Designing a nanobody against a bacterial Knr4/Smi1-like domain-containing protein

A tryptophan on a helix is the landmark of this site on a bacterial Knr4/Smi1-like domain-containing protein, which also takes in a lysine-bearing strand and several acidic loops. The structures and outcomes here are computed rather than measured, with binding judged from models of the complex.

Target sequence: MKNYLLDEGLFQYPESFKKLIELNLVDFDCWYLLDSEWALSLYEGLQERYPTRKLIPFAKRGDCDDTACFEIGKGNKVQLIHDFATEGWEQRKEFNDFWEWVEYAVKCMIEYNKEDGIE

Starting nanobody: EVQLVESGGGLVQPGGSLRLSCAASGYTVSDYYNGWYRQAPGKGREFVAAISRRSRTNYADSVKGRFTISRDNSKNTVYLQMNSLRAEDTAVYYCAALNPRGSPNYYWGQGTQVTVSS

Modelled complex:
Amino acid sequence: MKNYLLDEGLFQYPESFKKLIELNLVDFDCWYLLDSEWALSLYEGLQERYPTRKLIPFAKRGDCDDTACFEIGKGNKVQLIHDFATEGWEQRKEFNDFWEWVEYAVKCMIEYNKEDGIE
Amino acid sequence: EVQLVESGGGLVQPGGSLRLSCAASGYTVSDYYNGWYRQAPGKGREFVAAISRRSRTNYADSVKGRFTISRDNSKNTVYLQMNSLRAEDTAVYYCAALNPRGSPNYYWGQGTQVTVSS
Repeated sequence: MKNYLLDEGLFQYPESFKKLIELNLVDFDCWYLLDSEWALSLYEGLQERYPTRKLIPFAKRGDCDDTACFEIGKGNKVQLIHDFATEGWEQRKEFNDFWEWVEYAVKCMIEYNKEDGIE
Repeated sequence: EVQLVESGGGLVQPGGSLRLSCAASGYTVSDYYNGWYRQAPGKGREFVAAISRRSRTNYADSVKGRFTISRDNSKNTVYLQMNSLRAEDTAVYYCAALNPRGSPNYYWGQGTQVTVSS
């Protein structure tokens, strides 16, 4: 059973995130929730590339380096980060909470599949 | 057991072309996300191009229209066709394979040098 929490004092995950894990809703085709090993690796990279931010990654797109993160100091908001961008140019989008990001991820999945002819 | 073997790097004049290849073994390229990244001297590694399991492609804005990622499933190989090369494209180019459910999740090649200089 994979663990999806980096926790150990780094961040308190919202109950909505834990709910998705409980439901095993971790694969949205082009968005994937990060297990703890993958999340730790990305966390370390994000700290190196964006040292003035405390980004806690929880999901990644498979077809580019867009990474969904919680951020310490920003409450329940979700930051969409284009990882490997020049520092100061990484921010793509901000969501009010995890559920809003989930809606976005599902919409991406639907649009992606419709464009491939899957109705 | 997964191996990514890169080839095709070299020295080229501005405006020239190169084709990079990434021969994969230990996995089937169509089952994974595959991509190319690059790292210029003194810079962080940056995204260049990716191809999804359903052959959808994405490119960094800096290379759109000049670079093309492709996959030949019969040869288990991913390519990066680089046209209209510029000095700014000088970098070590890495191929990568992403397995969202793997451990590790990324497999990386050792990189191949591309140098664009007159």

Numbering runs sequentially along each chain and follows no antibody scheme. Every variant is made from the incumbent, the best nanobody so far.

1. Binder S52 hydrogen-bonds to target Y112, R101 pairs with target D27, and Y106 hydrogen-bonds to target K60. Is a variant with S to W at position 52, R to Y at 101 and Y to D at 106 a stronger or weaker binder than the start? Much weaker, by prediction. No reliable pose emerges, so blaming the added bulk or lost polar contacts is only inference.

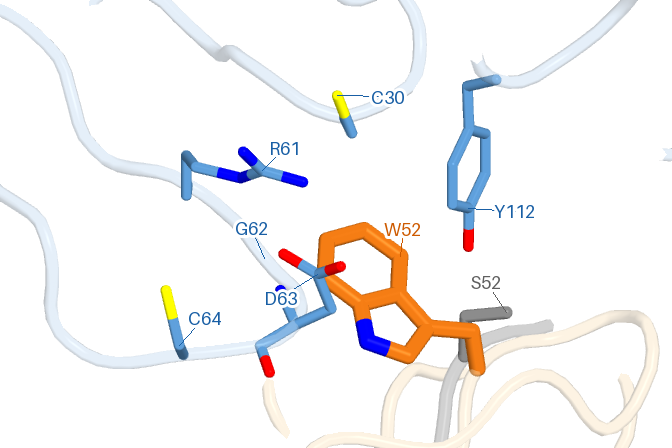
S to W at position 52, overlaid on the earlier pose near target D63 and Y112, with the old side chain gray, the new orange and target residues blue. Each close-up shows one of several predicted models, with close polar atoms joined by dashes; some don't hold up in repeat predictions, and the text doesn't count them.

2. Binder A50 rests against target D63, and P100 against target Y32 and W38. Do A to V at position 50 and P to A at 100 reduce affinity? Yes, predicted affinity decreases. The variant's placement is too uncertain for contacts to explain why.

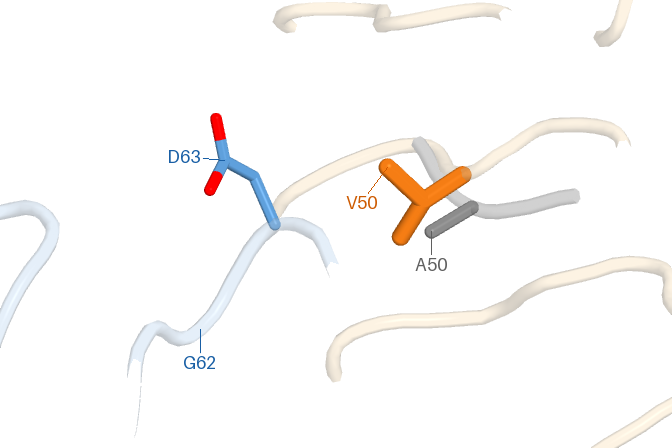
A to V at position 50, with target G62 and D63.

3. Binder Y33 hydrogen-bonds to target Y32, P100 lies against target Y32 and W38, and G102 grazes target K2. Are Y to R at position 33, P to V at 100 and G to L at 102 positive, negative or null for affinity? Strongly positive in the model, and this variant becomes the incumbent. In a shifted pose, R33 forms a salt bridge with target D65, V100 meets target Y32, K60 and G62, and L102 brushes target W38. Framework E46 and F47 gain hydrogen bonds to target T86 and F84, respectively. Arginine plausibly suits the acidic loop, though no substitution can be credited alone.

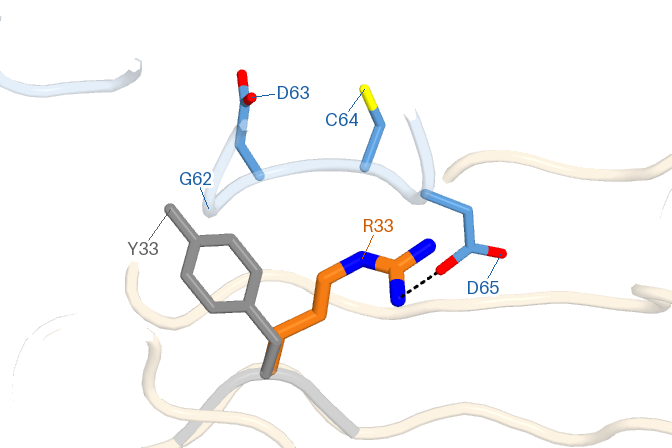
Y to R at position 33, with target D63, C64 and D65 and the old binder overlaid on the new pose.

4. Binder R33 and Y106 now both bond to target D65, while L98 skims target K60. Do R to I at position 33, L to I at 98 and Y to M at 106 disrupt association? Yes, modelled association is badly disrupted. There is no dependable pose, but nonpolar side chains presumably cannot replace the aspartate's two partners.

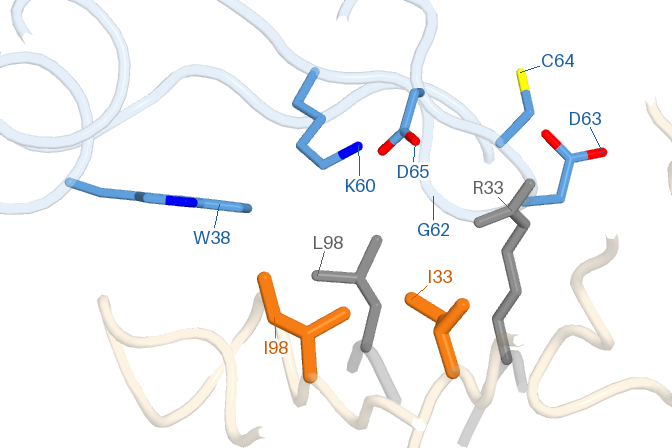
R to I at position 33 and L to I at 98, with target W38, K60 and D65.

5. Binder L102 brushes target W38, and Y106 lies against target K60 and F84 while bonding to D65. What happens to affinity with L to I at position 102 and Y to R at 106? Predicted affinity falls. I102 makes no lasting contact. R106 pairs with target D65 but sits near target K60, where repulsion may outweigh the new salt bridge.

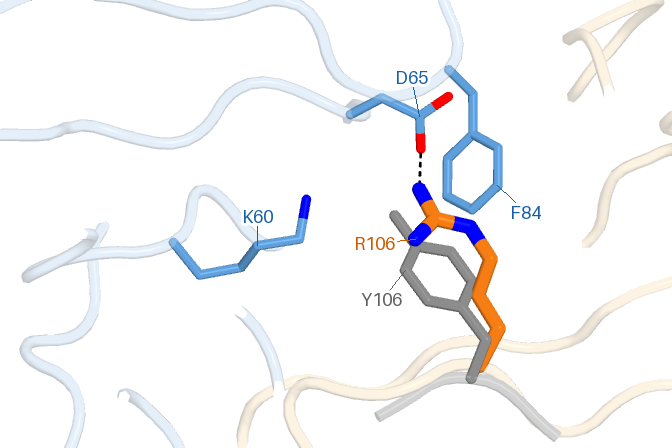
Y to R at position 106, with target K60, D65 and F84.

6. Binder R33 and Y106 hold target D65, and R101 pairs with target D27 and D29. Suppose R to Q at position 33, R to E at 101 and Y to H at 106 are introduced: what happens to binding? It is expected to weaken greatly. Q33 and H106 still hydrogen-bond to target D65, but E101 loses its hold and the pose shifts. Glutamate is probably repelled by the two aspartates that attract arginine.

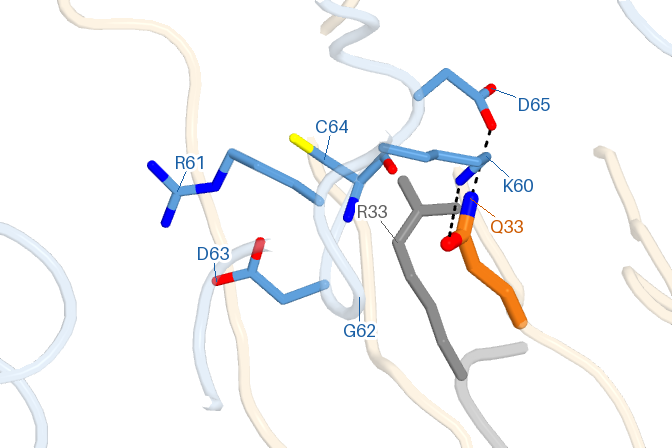
R to Q at position 33, with target K60, C64 and D65.

7. Binder R54, R56 and R101 form salt bridges with target D116, E115 and the D27/D29 pair, respectively. Is a variant with R to S at position 54, R to F at 56 and R to N at 101 stronger or weaker than the incumbent? Far weaker, as computed. It finds no convincing pose, plausibly because three charges facing acidic patches vanish together.

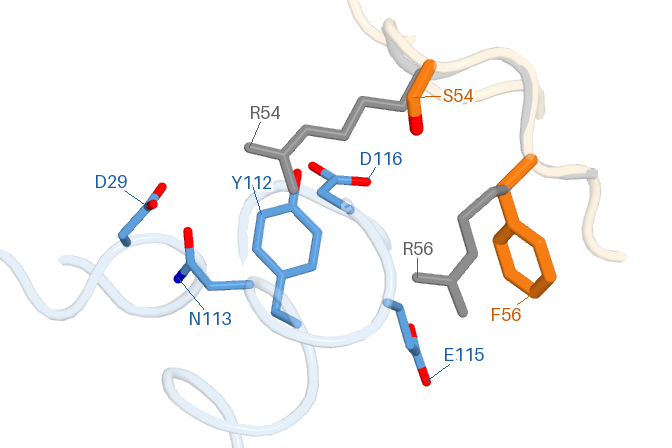
R to S at position 54 and R to F at 56, overlaid on the earlier pose near target Y112, E115 and D116.

8. Binder L102 grazes target W38, and P104 nestles against target L34, W38 and L42. Do L to V at position 102 and P to Y at 104 reduce affinity? No, predicted affinity seems steady, and the incumbent stays. V102 has no stable contact, while Y104 leans on target W38 and hydrogen-bonds to it through the backbone, perhaps offsetting the lost proline contacts.

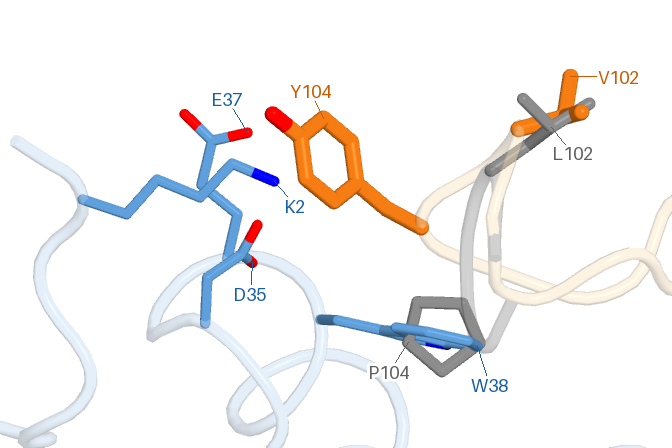
P to Y at position 104 and L to V at 102, with target E37 and W38 and the old binder overlaid on the new pose.

9. Binder R33 pairs with target D65, and P104 covers the nonpolar patch around target W38. Are R to K at position 33 and P to G at 104 positive, negative or null for affinity? Negative, the model suggests. K33 keeps the salt bridge but approaches target K60, and G104 offers only a backbone hydrogen bond to target W38. Repulsion, lost packing or a floppier loop could each contribute.

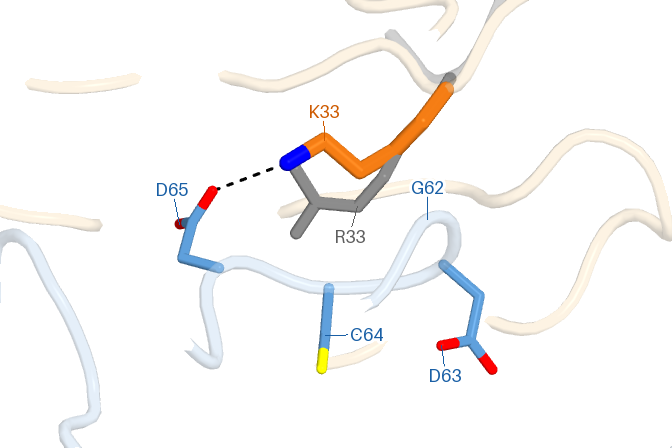
R to K at position 33, with target D63, C64 and D65.

10. Binder P104 touches target L34, W38 and L42, and Y106 touches target K60, D65 and F84. Do P to E at position 104 and Y to K at 106 disrupt association? Yes, severely, by prediction. E104 scarcely reaches target S41, and although K106 pairs with target D65, the pose shifts and framework E46 and F47 lose their hydrogen bonds. Charged side chains seem poorly matched to this partly nonpolar surface.

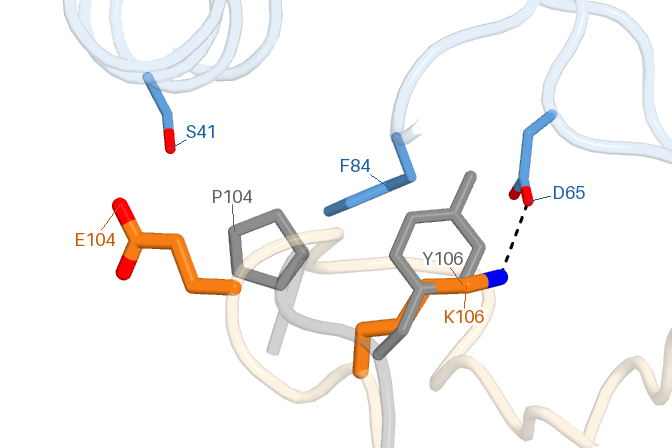
P to E at position 104 and Y to K at 106, with target S41, D65 and F84 and the old binder overlaid on the new pose.

11. Binder R56 pairs with target E115, while T57 has no consistent partner. What happens to affinity with R to K at position 56 and T to I at 57? Computed affinity rises, and both substitutions carry forward. K56 keeps the same salt bridge and I57 makes no lasting contact, so the contacts leave the gain unexplained.

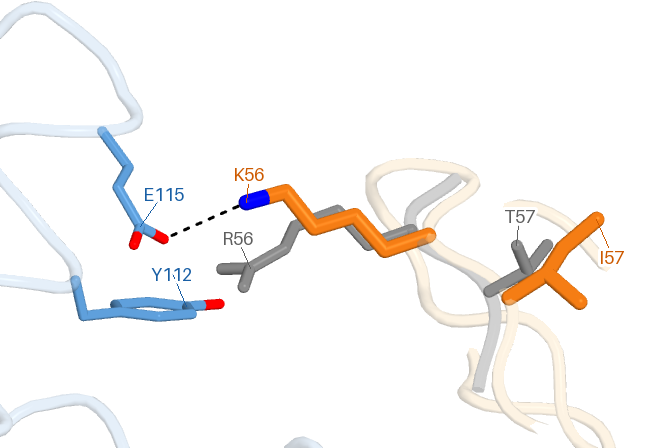
R to K at position 56 and T to I at 57, with target Y112 and E115.

12. Binder R54 bonds to target Y112 and D116, P104 rests on target L34 and W38, and N105 hydrogen-bonds to target S41. Suppose R to N at position 54, P to V at 104 and N to L at 105 are introduced: how does binding respond? It is predicted to weaken. V104 and L105 both meet target W38, but N54 hardly reaches target D116. The added packing apparently fails to repay the lost polar bonds.

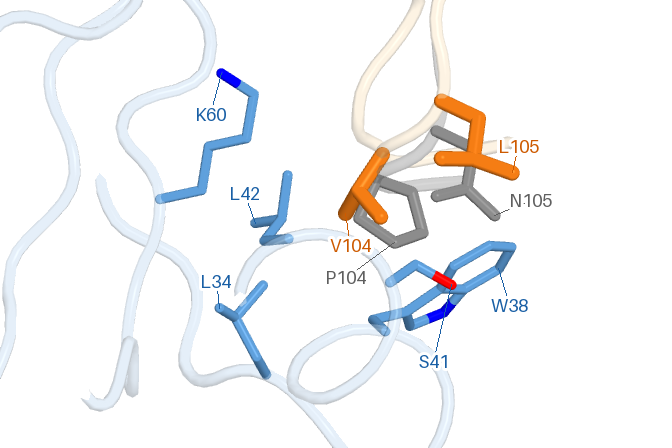
P to V at position 104 and N to L at 105, with target W38, S41 and L42.

13. Binder R54 engages target Y112 and D116, and Y106 hydrogen-bonds to target D65. Is a variant with R to V at position 54 and Y to F at 106 stronger or weaker than the incumbent? Much weaker in the model. The nanobody docks differently, with V54 merely resting on target D116 and F106 against target Y32 and W38. The arginine's charge, the tyrosine's hydroxyl or both may help set the pose.

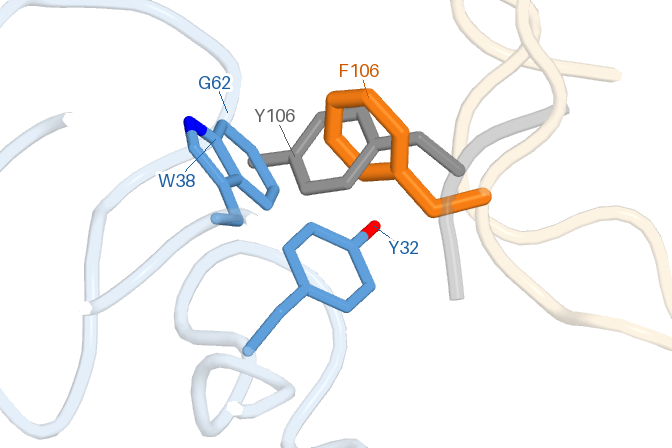
Y to F at position 106, with target Y32, W38 and G62 and the old binder overlaid on the new pose.

14. Binder S103 skims target W38, and Y106 spans target K60, D65 and F84. Do S to L at position 103 and Y to E at 106 reduce affinity? Yes, modelled affinity decreases. L103 finds no regular partner, and E106 hydrogen-bonds to target W38 instead of D65, perhaps because the two acids repel.

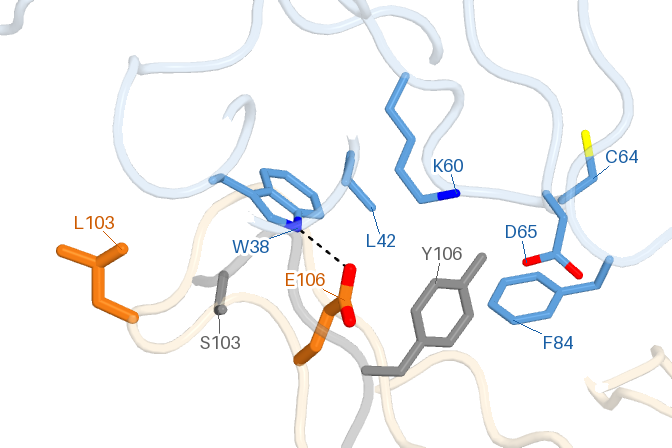
Y to E at position 106 and S to L at 103, with target W38, K60, D65 and F84.

15. Binder S103 grazes target W38, P104 rests on target L34 and W38, and Y106 bonds to target D65. Are S to L at position 103, P to W at 104 and Y to K at 106 positive, negative or null for affinity? Strongly negative, as computed. Without a trustworthy pose the cause stays open, though the result echoes the earlier variant carrying K106.

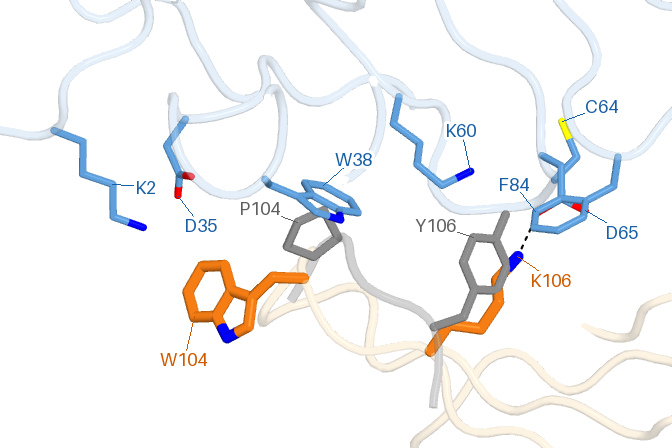
P to W at position 104 and Y to K at 106, with target W38, K60, D65 and F84.

16. Binder N58 has no persistent contact, and L98 only just reaches target K60 and G62. Do N to D at position 58 and L to F at 98 disrupt association? No, predicted association improves, and this variant becomes the incumbent. D58 remains without a partner, while F98 settles against target W38, K60 and G62, and binder Y106 gains contact with target W38 and L42. The larger ring probably fills spare room, although a contribution from D58 cannot be excluded.

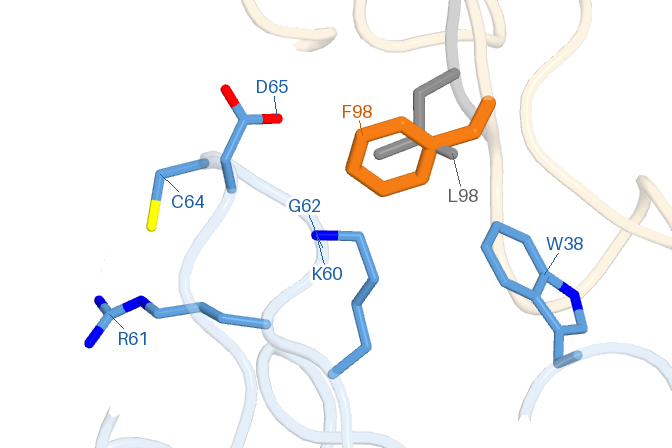
L to F at position 98, with target W38, K60 and G62.

The best design is variant 16, which also inherits the substitutions of variants 3 and 11 and is predicted to bind far better than the start.

Final sequence: EVQLVESGGGLVQPGGSLRLSCAASGYTVSDYRNGWYRQAPGKGREFVAAISRRSKIDYADSVKGRFTISRDNSKNTVYLQMNSLRAEDTAVYYCAAFNVRLSPNYYWGQGTQVTVSS

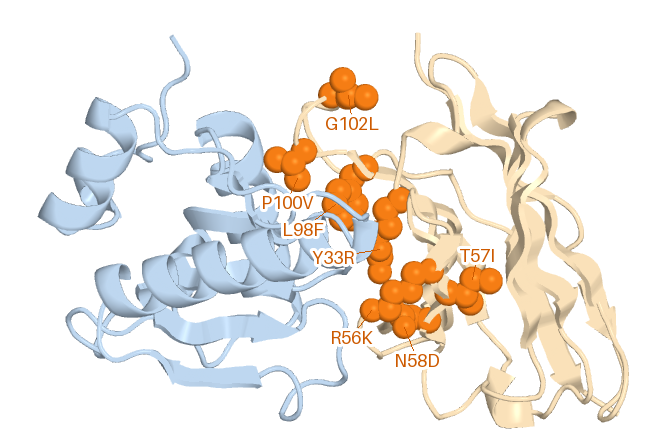
The whole final complex, with the target pale blue, the binder pale orange and side chains that differ from the start as orange spheres.

The predictions favor a binder that meets this target's acidic patches with arginines: R33 at target D65, R54 at target D116 and Y112, and R101 at target D27 and D29. Around target W38 and K60 they favor nonpolar packing, supplied by F98 and V100. Position 106 appears to need tyrosine, whose ring can lie against target K60 and F84 while its hydroxyl bonds to D65. The framework also takes part, with Y37, R45, E46, F47 and W108 engaging target D65, F84 and T86 between them.

The models argue against removing those arginines, bringing positive charge close to target K60, or making position 104 acidic. Every variant that replaces Y106 also fares worse. Because the substitutions always come in groups, each preference for a single position remains an inference.